Arginine, lysine, aspartate and a spread of small polar side chains lay side by side at this site, with only a few tyrosines and isoleucines among them. An antibody settling there had to replace the water around those groups with well-placed partners and face charges of both signs. The target was an XRE family transcriptional regulator from Anaerotruncus, possibly just one domain of it.

Target sequence: MACDNTGTGGILMGKEEIAKRIKNARVAAGFTQSDAAKRLGISYQAVSNYERGINRIDSDTLNKLCNIYSVSINSILSPESEVPPSASTEDNELQEYLEYLKSREDGRMLFSLAKNATKEDVMRAIAIIEALTKKEERQE

Starting antibody Fv: VH: QVQLKESGPGLVAPSQSLSITCTVSGFSLTSNHVNWVRQPPGKGLEWLGMIMYDGDTEYNSALKSRLSISKDNSKSQVFLKMNSLHTDDTARYYCARDDENGMTYWGQGTTLTVSS VL: DIQMTQSPASLSASVGETVTITCRASGNINNNLAWYQQKQGKSPQLLVYYASNLEDGVPSRFSGSGSGTQYSLKINSLQPEDFGSYYCQHLYQPPLTFGGGTKLEIK

Predicted starting complex, target first:
């Protein structure tokens, strides 16, 4: 079976985990399978097959899906994006992000703005940053 | 336990309209999709369309202008309506529950003859 | 629209023979293909889903294969109860069209 395309060495993202992430992304975007199917130009049965892990998802479909659900391809394919880290691992990663952001003037400005913002405003800002990041990736 | 049963007029004149009712039992129309398929005498299967659990529909593009699928969830009924009938519309009409793998439960079908 | 070309249109074979029915799609359907059997005077029954998976209760002498645009249904060691008509259907994008069918007659 030609299934190891991740480049992560001996630990593969199984078709079942990729399928689970695809389903979670659809649900998080607020789409039914029928809604997603219409936007993808395929049947709901085809969407279901990707979500059940019995269909190998091709790169063209995955790209469309990521655009429609507003997620990065790494959030679907990367092993690290869905692994629940241990509490100590999460603390270390958070600490690294904080140190990185503290080291930058624009990062310190971001903290200052977020400190005074509502949860809704922070969520809006996250969506804007994600959209900008996707656009820059495409321009290459 | 899962059952679908089609009922329709049997004989209809050309240019008239068809209405066929699919009555279902053993499952809910609020969580399942239903297809319509027809088969002219001695010929193959032709997919007509489907209605999803949320009421959204898909149609055979060649028939879309004459075809309407609707349902009444509380009566467990799905309706196929076709306008401007031709003798070519003579066929056995089936409803079938759509499972993700294909159509696993079919009604027995009802015959429509379009003749003057 | 994706069209399904099924062949042969009819086929005669003896009990015990192996037969193969093929479907070609006009575009890639990514294994979203079902096979149905229809015995005379009966409603169709699902045999194979997602190109190669047998529906529960289908004898193991049936097998589906293929990918992309080319798909096959194989019946090993043909039995008297296998005669009837066979249809493929793609389930990739609406309209969910059927192949033209294959009438299998047993000598």
């Amino acid at each position: 079976m030609a299934c190891d395309n991740t480049g992560t060495g001996g630990i593969l993202m199984g078709k079942e985990e990729i399928a689970k992430r695809i389903k979670n992304a659809r649900v998080a975007a607020g789409f039914t399978q029928s809604d997603a199917a219409k936007r993808l130009g395929i049947s709901y049965q085809a969407v279901s097959n990707y979500e059940r892990g019995i269909n190998r998802i091709d790169s063209d479909t995955l790209n469309k899906l990521c655009n429609i659900y507003s997620v990065s391809i790494n959030s679907i394919l990367s092993p690290e994006s869905e692994v629940p880290p241990s509490a100590s691992t999460e603390d270390n990663e958070l600490q690294e992000y904080l140190e990185y952001l503290k080291s930058r003037e624009d990062g310190r400005m971001l903290f200052s703005l977020a400190k005074n913002a509502t949860k809704e405003d922070v969520m809006r800002a996250i969506a804007i940053i994600e959209a900008l990041t996707k656009k820059e990736e495409r321009q290459e | 336990q899962v059952q679908l049963k089609e009922s329709g007029p049997g004989l209809v004149a050309p240019s008239q309209s068809l209405s066929i009712t699919c009555t279902v039992s053993g499952f809910s129309l609020t969580s399942n999709h239903v297809n319509w398929v027809r088969q002219p005498p001695g010929k193959g299967l032709e997919w007509l369309g489907m209605i999803m659990y949320d009421g959204d529909t898909e149609y055979n593009s060649a028939l879309k202008s004459r075809l309407s699928i609707s349902k009444d969830n509380s009566k467990s009924q799905v309706f196929l309506k076709m306008n401007s009938l031709h003798t070519d519309d003579t066929a056995r009409y089936y409803c079938a529950r759509d499972d993700e793998n294909g159509m696993t439960y079919w009604g027995q079908g009802t015959t429509l003859t379009v003749s003057s | 629209d994706i069209q399904m070309t099924q062949s042969p249109a009819s086929l005669s074979a003896s009990v015990g023979e192996t037969v193969t029915i093929t479907c070609r799609a006009s575009g890639n359907i990514n294994n979203n293909l079902a096979w149905y059997q229809q015995k005379q005077g009966k409603s169709p029954q699902l045999l194979v889903y997602y190109a190669s998976n047998l529906e529960d209760g289908v004898p193991s002498r049936f097998s589906g294969s293929g990918s992309g645009t080319q798909y096959s249904l194989k019946i090993n060691s043909l039995q008297p109860e296998d005669f009837g008509s066979y249809y493929c259907q793609h389930l990739y994008q609406p309209p969910l069209t059927f192949g033209g069918g294959t009438k299998l007659e047993i000598k």

Every structure and ranking here came from prediction, and nothing was measured at the bench. Numbering runs sequentially along each chain, and antibody residues are marked heavy or light. Each variant was compared with the parent sequence, the best design up to then, and replaced it only by ranking higher.

## Variant 1

Heavy Y53M and D56G with light Y50W and L96R ranked far worse, with no reliable pose. In the parent, heavy D56 formed a salt bridge with target K38, which glycine could not make. Light Y50, in CDR-L2, lay against target N49, I54 and N55 and hydrogen-bonded to the latter two, so tryptophan may have fitted poorly.

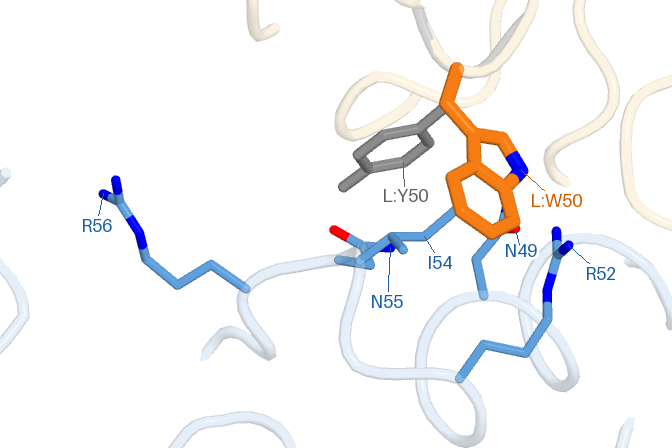
Light Y50W overlaid on the parent's pose near target N49, I54 and N55, with the old side chain gray, the new one orange and target residues blue. Only one of the repeated predictions is pictured each time, with dashes for its possible hydrogen bonds; the discussion ignores those that don't recur across predictions.

## Variant 2

Heavy D98Y with light Y92V also ranked far lower and gave no dependable pose. Heavy D98, in CDR-H3, had hydrogen-bonded to target Y44 and Q45. Light Y92, in CDR-L3, had covered target I42 and A46 while its backbone bonded to S43. Either change could have upset this central patch.

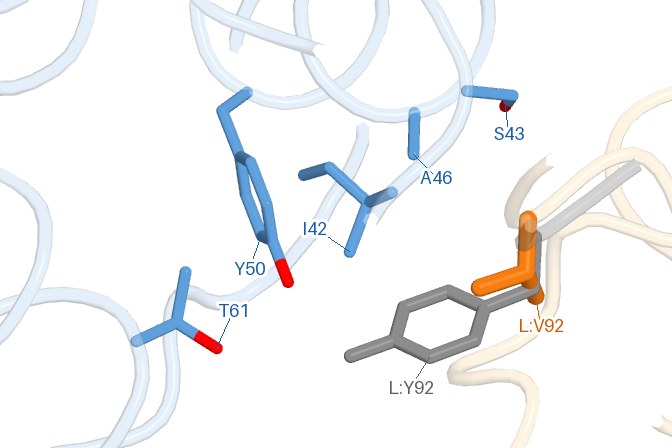
Light Y92V overlaid on the parent's pose beside target I42, S43 and A46.

## Variant 3

Heavy E100D with light N30L and L96N left the ranking about level. The shorter acid lost the salt bridge to target R52 but kept a hydrogen bond to S48 and added bonds to Y44, perhaps an even trade. Both light positions only grazed the target, before and after.

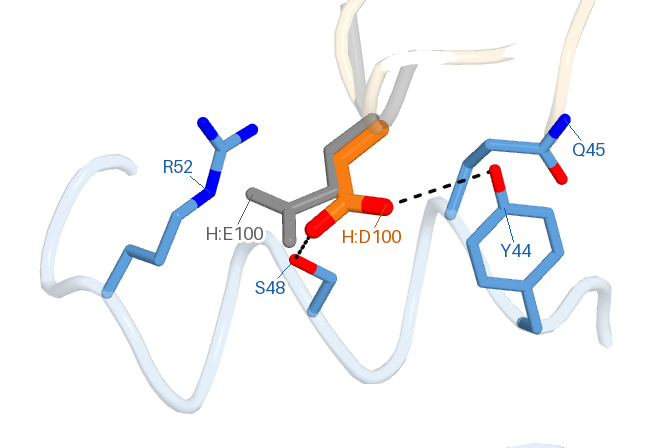
Heavy E100D among target Y44, S48 and R52.

## Variant 4

Light N30H, S52K and Q93T ranked better and were carried forward. The pose shifted, and light H30, in CDR-L1, hydrogen-bonded to target D58 and T61 and rested against D60, where asparagine had made only glancing contact. Histidine's longer reach plausibly suited this acidic patch, though the change was not tested alone. Light K52 had no stable partner, and light T93 still lay on target I42.

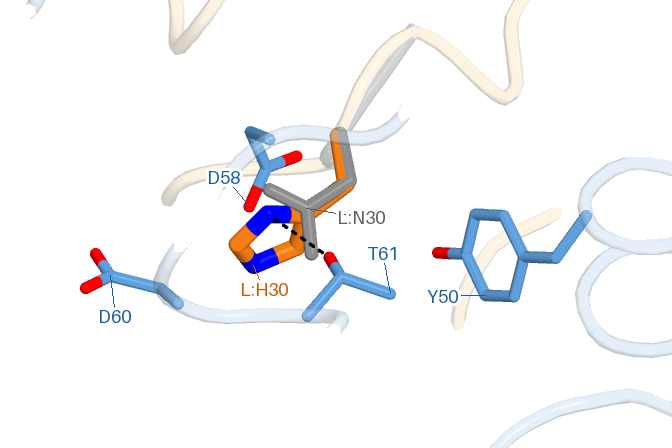
Light N30H near target D58, D60 and T61, with the old binder overlaid on the new pose.

## Variant 5

Heavy D98M with light H30N and Y50L ranked much lower, and no trustworthy pose emerged. The changes removed the acid facing target Y44 and Q45, the histidine facing D58 and T61, and the ring over I54, so no single cause could be assigned.

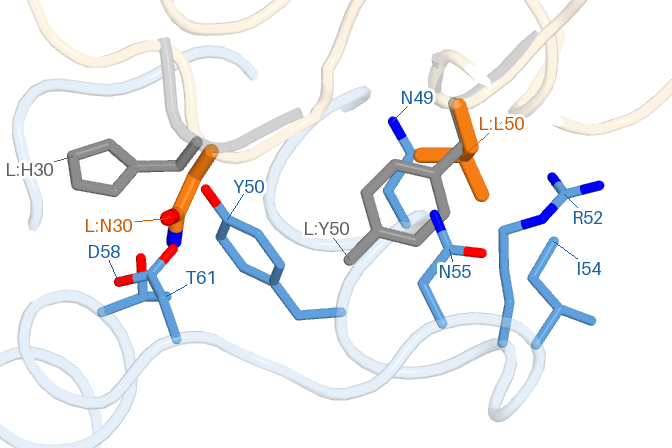
Light Y50L and H30N overlaid on the parent's pose near target I54, N55, D58 and T61.

## Variant 6

With light N32S and Y49L, the design ranked worse and took a different pose. Light N32 had hydrogen-bonded to target N49 and Y50, whereas serine merely brushed S43. Light Y49, a framework residue, had leaned on target R52 and I54, but leucine held no contact. Both replacements were probably too short.

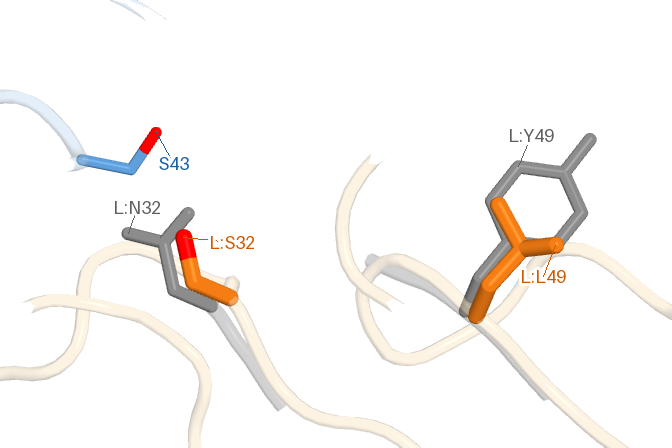
Light N32S and Y49L with target S43, the old binder overlaid on the new pose.

## Variant 7

Heavy Y53D with light N31D and L91S ranked higher and became the parent sequence. The contacts did not explain why. Heavy 53 lost a faint touch on target T32, light D31 gained one on N55, and light S91 kept the backbone hydrogen bond to S43.

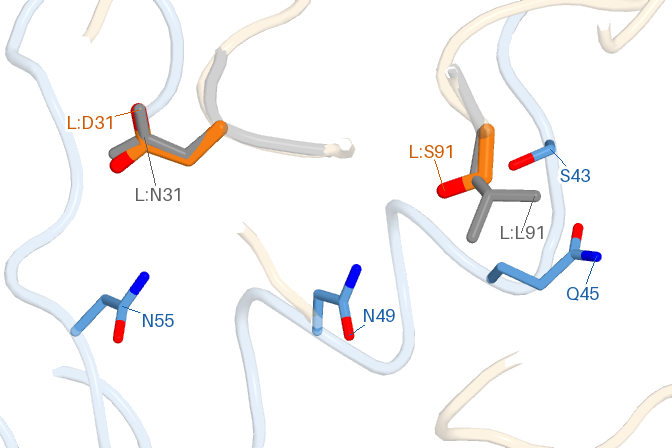
Light L91S and N31D near target S43, Q45 and N55.

## Variant 8

Heavy D99L with light Y50L, K52H and S91I ranked far worse. Light L50 covered the same residues as tyrosine but lost the backbone hydrogen bond to target N55, and light H52 lost the contact lysine had by then made there. Light I91 still bonded to target S43, while heavy 99 hardly engaged in either form. A looser hold around target N55 may have contributed.

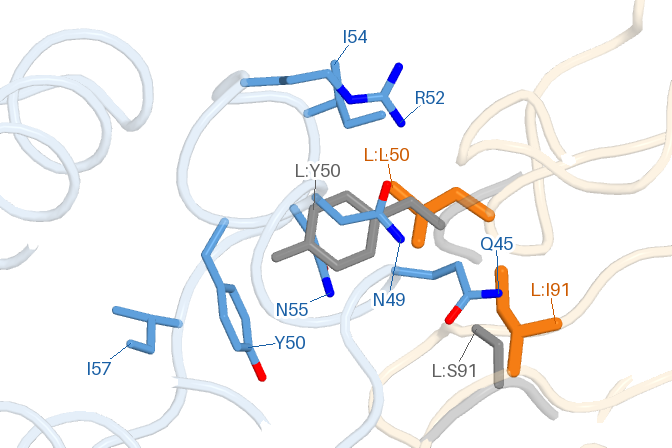
Light Y50L and S91I near target Q45, N49, I54 and N55.

## Variant 9

The pair heavy M52E and N101D ranked better and was kept. At heavy 101, in CDR-H3, a hydrogen bond to target R52 became a salt bridge. Heavy E52, in CDR-H2, edged toward target S34 and K38, and neighbouring heavy D54 gained a salt bridge to K38. Matching acids to these basic residues was the likely benefit.

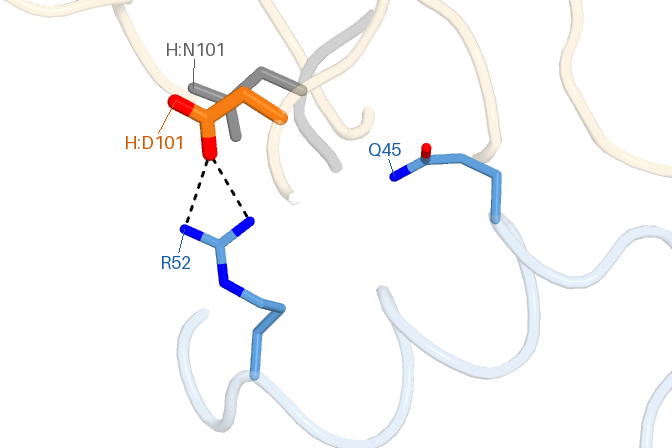
Heavy N101D beside target Q45 and R52.

## Variant 10

Restoring the starting residues with light D31N, S91L and T93Q ranked lower. Light L91 kept its backbone bond to target S43 but lost serine's contact with Q45. Light Q93 left target I42 for the backbone of G41, and light N31 no longer brushed N55. The smaller CDR-L3 side chains may have seated the loop more snugly.

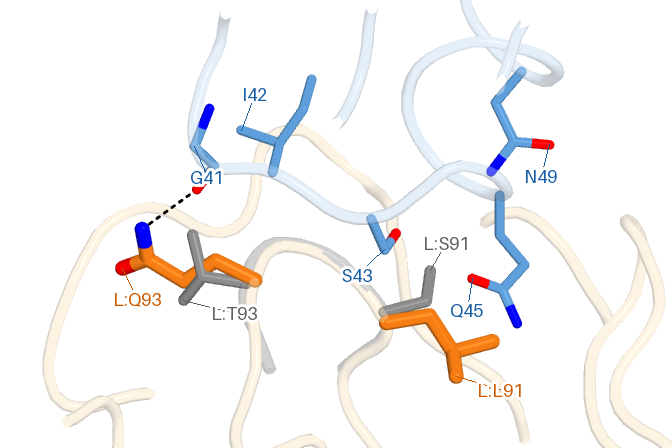
Light S91L and T93Q along target G41, I42, S43 and Q45.

## Variant 11

Light H30N, K52S and S91D ranked far below the parent sequence. Asparagine gave up histidine's hydrogen bonds to target D58 and T61, and light S52 scarcely reached N55. Light D91 kept serine's contacts, although a charge confined beside target Q45 could have been costly.

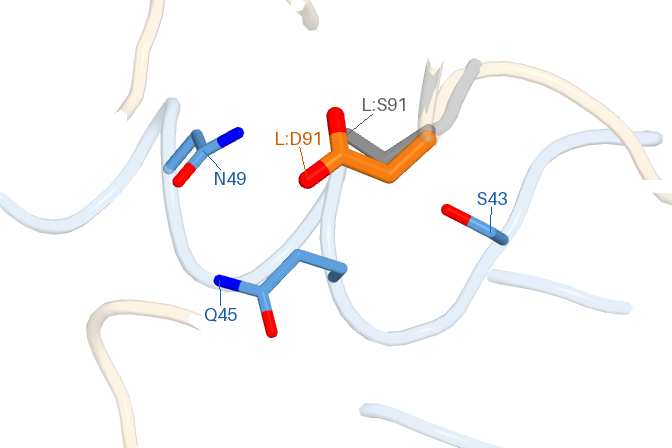
Light S91D near target S43, Q45 and N49.

## Variant 12

Heavy D98S with light Y49L and Y50M ranked much worse. Heavy S98 still hydrogen-bonded to target Y44, but light L49 slipped from R52 and light M50 lost N55. The salt bridge from heavy E100 to target R52 also vanished, suggesting that the two rings had helped organize this side of the interface.

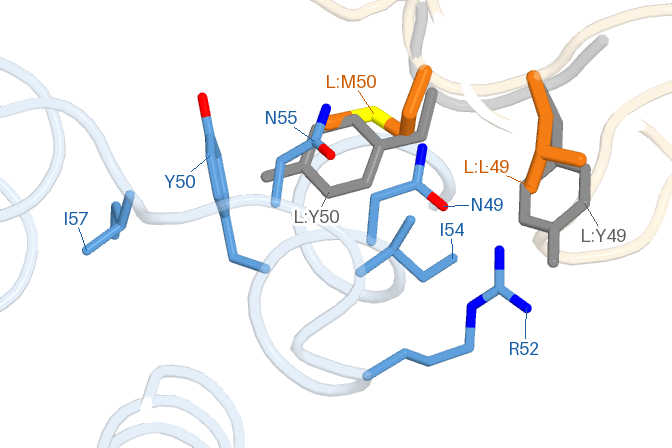
Light Y50M and Y49L near target R52, I54 and N55.

## Variant 13

Heavy D98R and G102D with light Y49F and P94N ranked higher, and all were carried forward. Heavy R98 hydrogen-bonded to and lay along target Q45, where aspartate had engaged Y44. Light F49 kept a ring but shifted its contact from target R52 to I54, a natural hydrophobic partner. Heavy D102 and light N94 only skimmed the target, so the first two contacts were the likelier contributors.

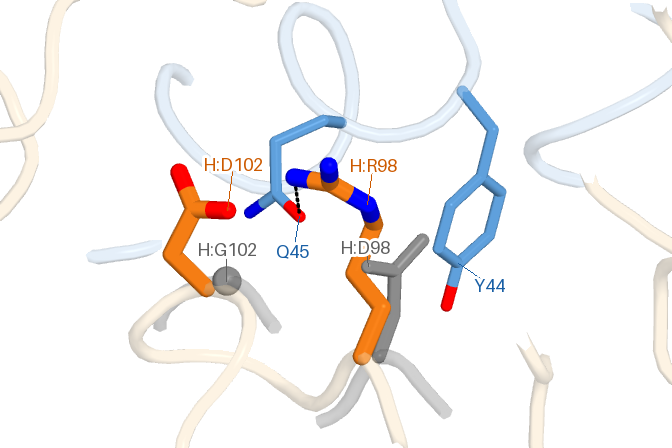
Heavy D98R and G102D beside target Y44 and Q45.

## Variant 14

Heavy D56Q with light Y50H and Y92L ranked far lower, without a credible pose. Glutamine could not reproduce the salt bridge to target K38, and the tyrosines over I54 and I42 both gave way to smaller side chains. Any of these might have been responsible.

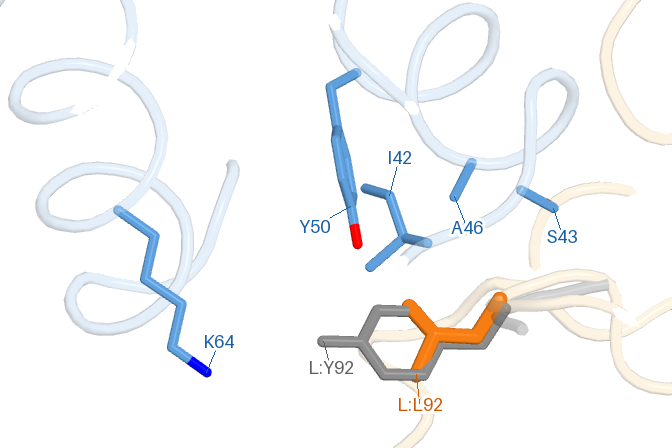
Light Y92L overlaid on the parent's pose near target I42, S43 and A46.

## Variant 15

Heavy E52D with light D31A, F49I and L96F ranked far worse. Heavy 52 traded a hydrogen bond to target S34 for a salt bridge to K38, light F96 settled against S43, and light A31 stayed peripheral. However, light I49 lost target I54, heavy R98 lost its bond to Q45, and light K52 came near the like charge of target K15. These costs apparently outweighed the new contacts.

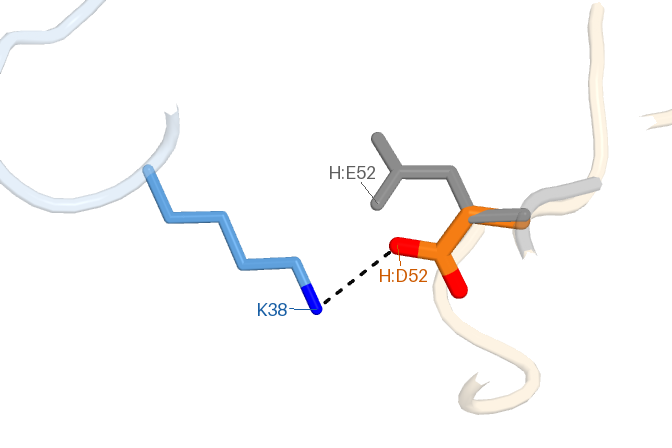
Heavy E52D near target K38, with the old binder overlaid on the new pose.

## Variant 16

Heavy R98Q and E100D with light K52R ranked about the same. Glutamine reproduced arginine's contacts with target Q45, suggesting that reach and hydrogen bonding mattered more than charge. Heavy D100 again lost the salt bridge to target R52 while bonding to S48, and light R52 only brushed target N55.

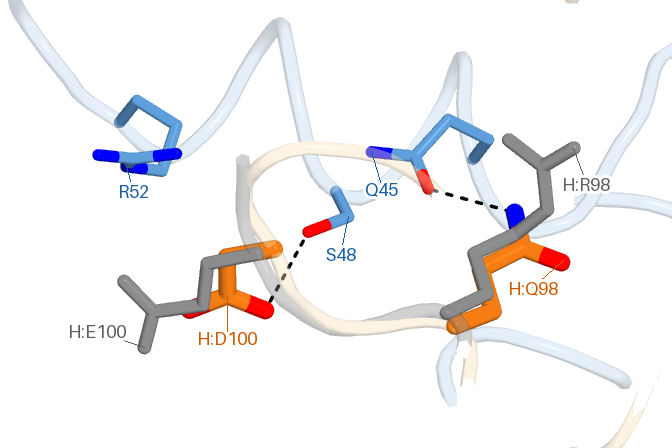
Heavy E100D and R98Q near target Q45, S48 and R52.

## Variant 17

Heavy R98P with light N32R ranked much lower and yielded no reliable pose. Proline could not offer the side-chain hydrogen bond to target Q45 and may have distorted CDR-H3. Arginine was possibly too large for the space light N32 had filled among target A46, N49 and Y50.

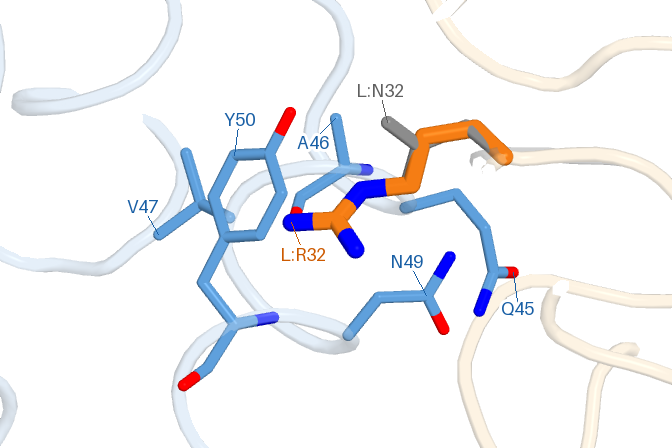
Light N32R overlaid on the parent's pose near target A46, N49 and Y50.

## What the site favored

Variant 13 was the best overall, ranking far above the start with a confidently predicted interface. It carried heavy M52E, Y53D, D98R, N101D and G102D, and light N30H, N31D, Y49F, S52K, L91S, Q93T and P94N.

Final design: VH: QVQLKESGPGLVAPSQSLSITCTVSGFSLTSNHVNWVRQPPGKGLEWLGMIEDDGDTEYNSALKSRLSISKDNSKSQVFLKMNSLHTDDTARYYCARRDEDDMTYWGQGTTLTVSS VL: DIQMTQSPASLSASVGETVTITCRASGNIHDNLAWYQQKQGKSPQLLVFYAKNLEDGVPSRFSGSGSGTQYSLKINSLQPEDFGSYYCQHSYTNPLTFGGGTKLEIK

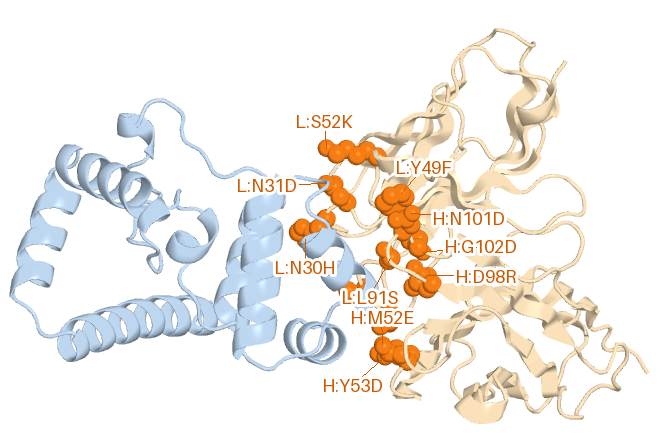
The final complex, with the target pale blue, the binder pale orange and side chains that differ from the start as orange spheres.

Because changes always came in groups, the preferences at single positions remained inferences. On the heavy chain, the predictions favored acids at 56 for target K38 and at 100 and 101 near target R52, with either length tolerated at 100. They also favored glutamate at heavy 52 toward target S34, a long polar side chain at heavy 98 for Q45, and the unchanged heavy H33 against Y44.

On the light chain, they favored histidine at 30 for target D58 and T61, and asparagine at 32 for target N49 and Y50. Rings suited the hydrophobic spots, with light F49 and Y50 over target I54 and light Y92 over I42. Small polar residues suited light 91 and 93, flanking the backbone bonds to target S43.

The predictions argued against replacing light Y50 or Y92, even with another ring at 50, and against an aliphatic residue at light 49. Resizing light N32, or putting tyrosine, methionine, serine or proline at heavy 98, likewise appeared only in lower-ranking designs.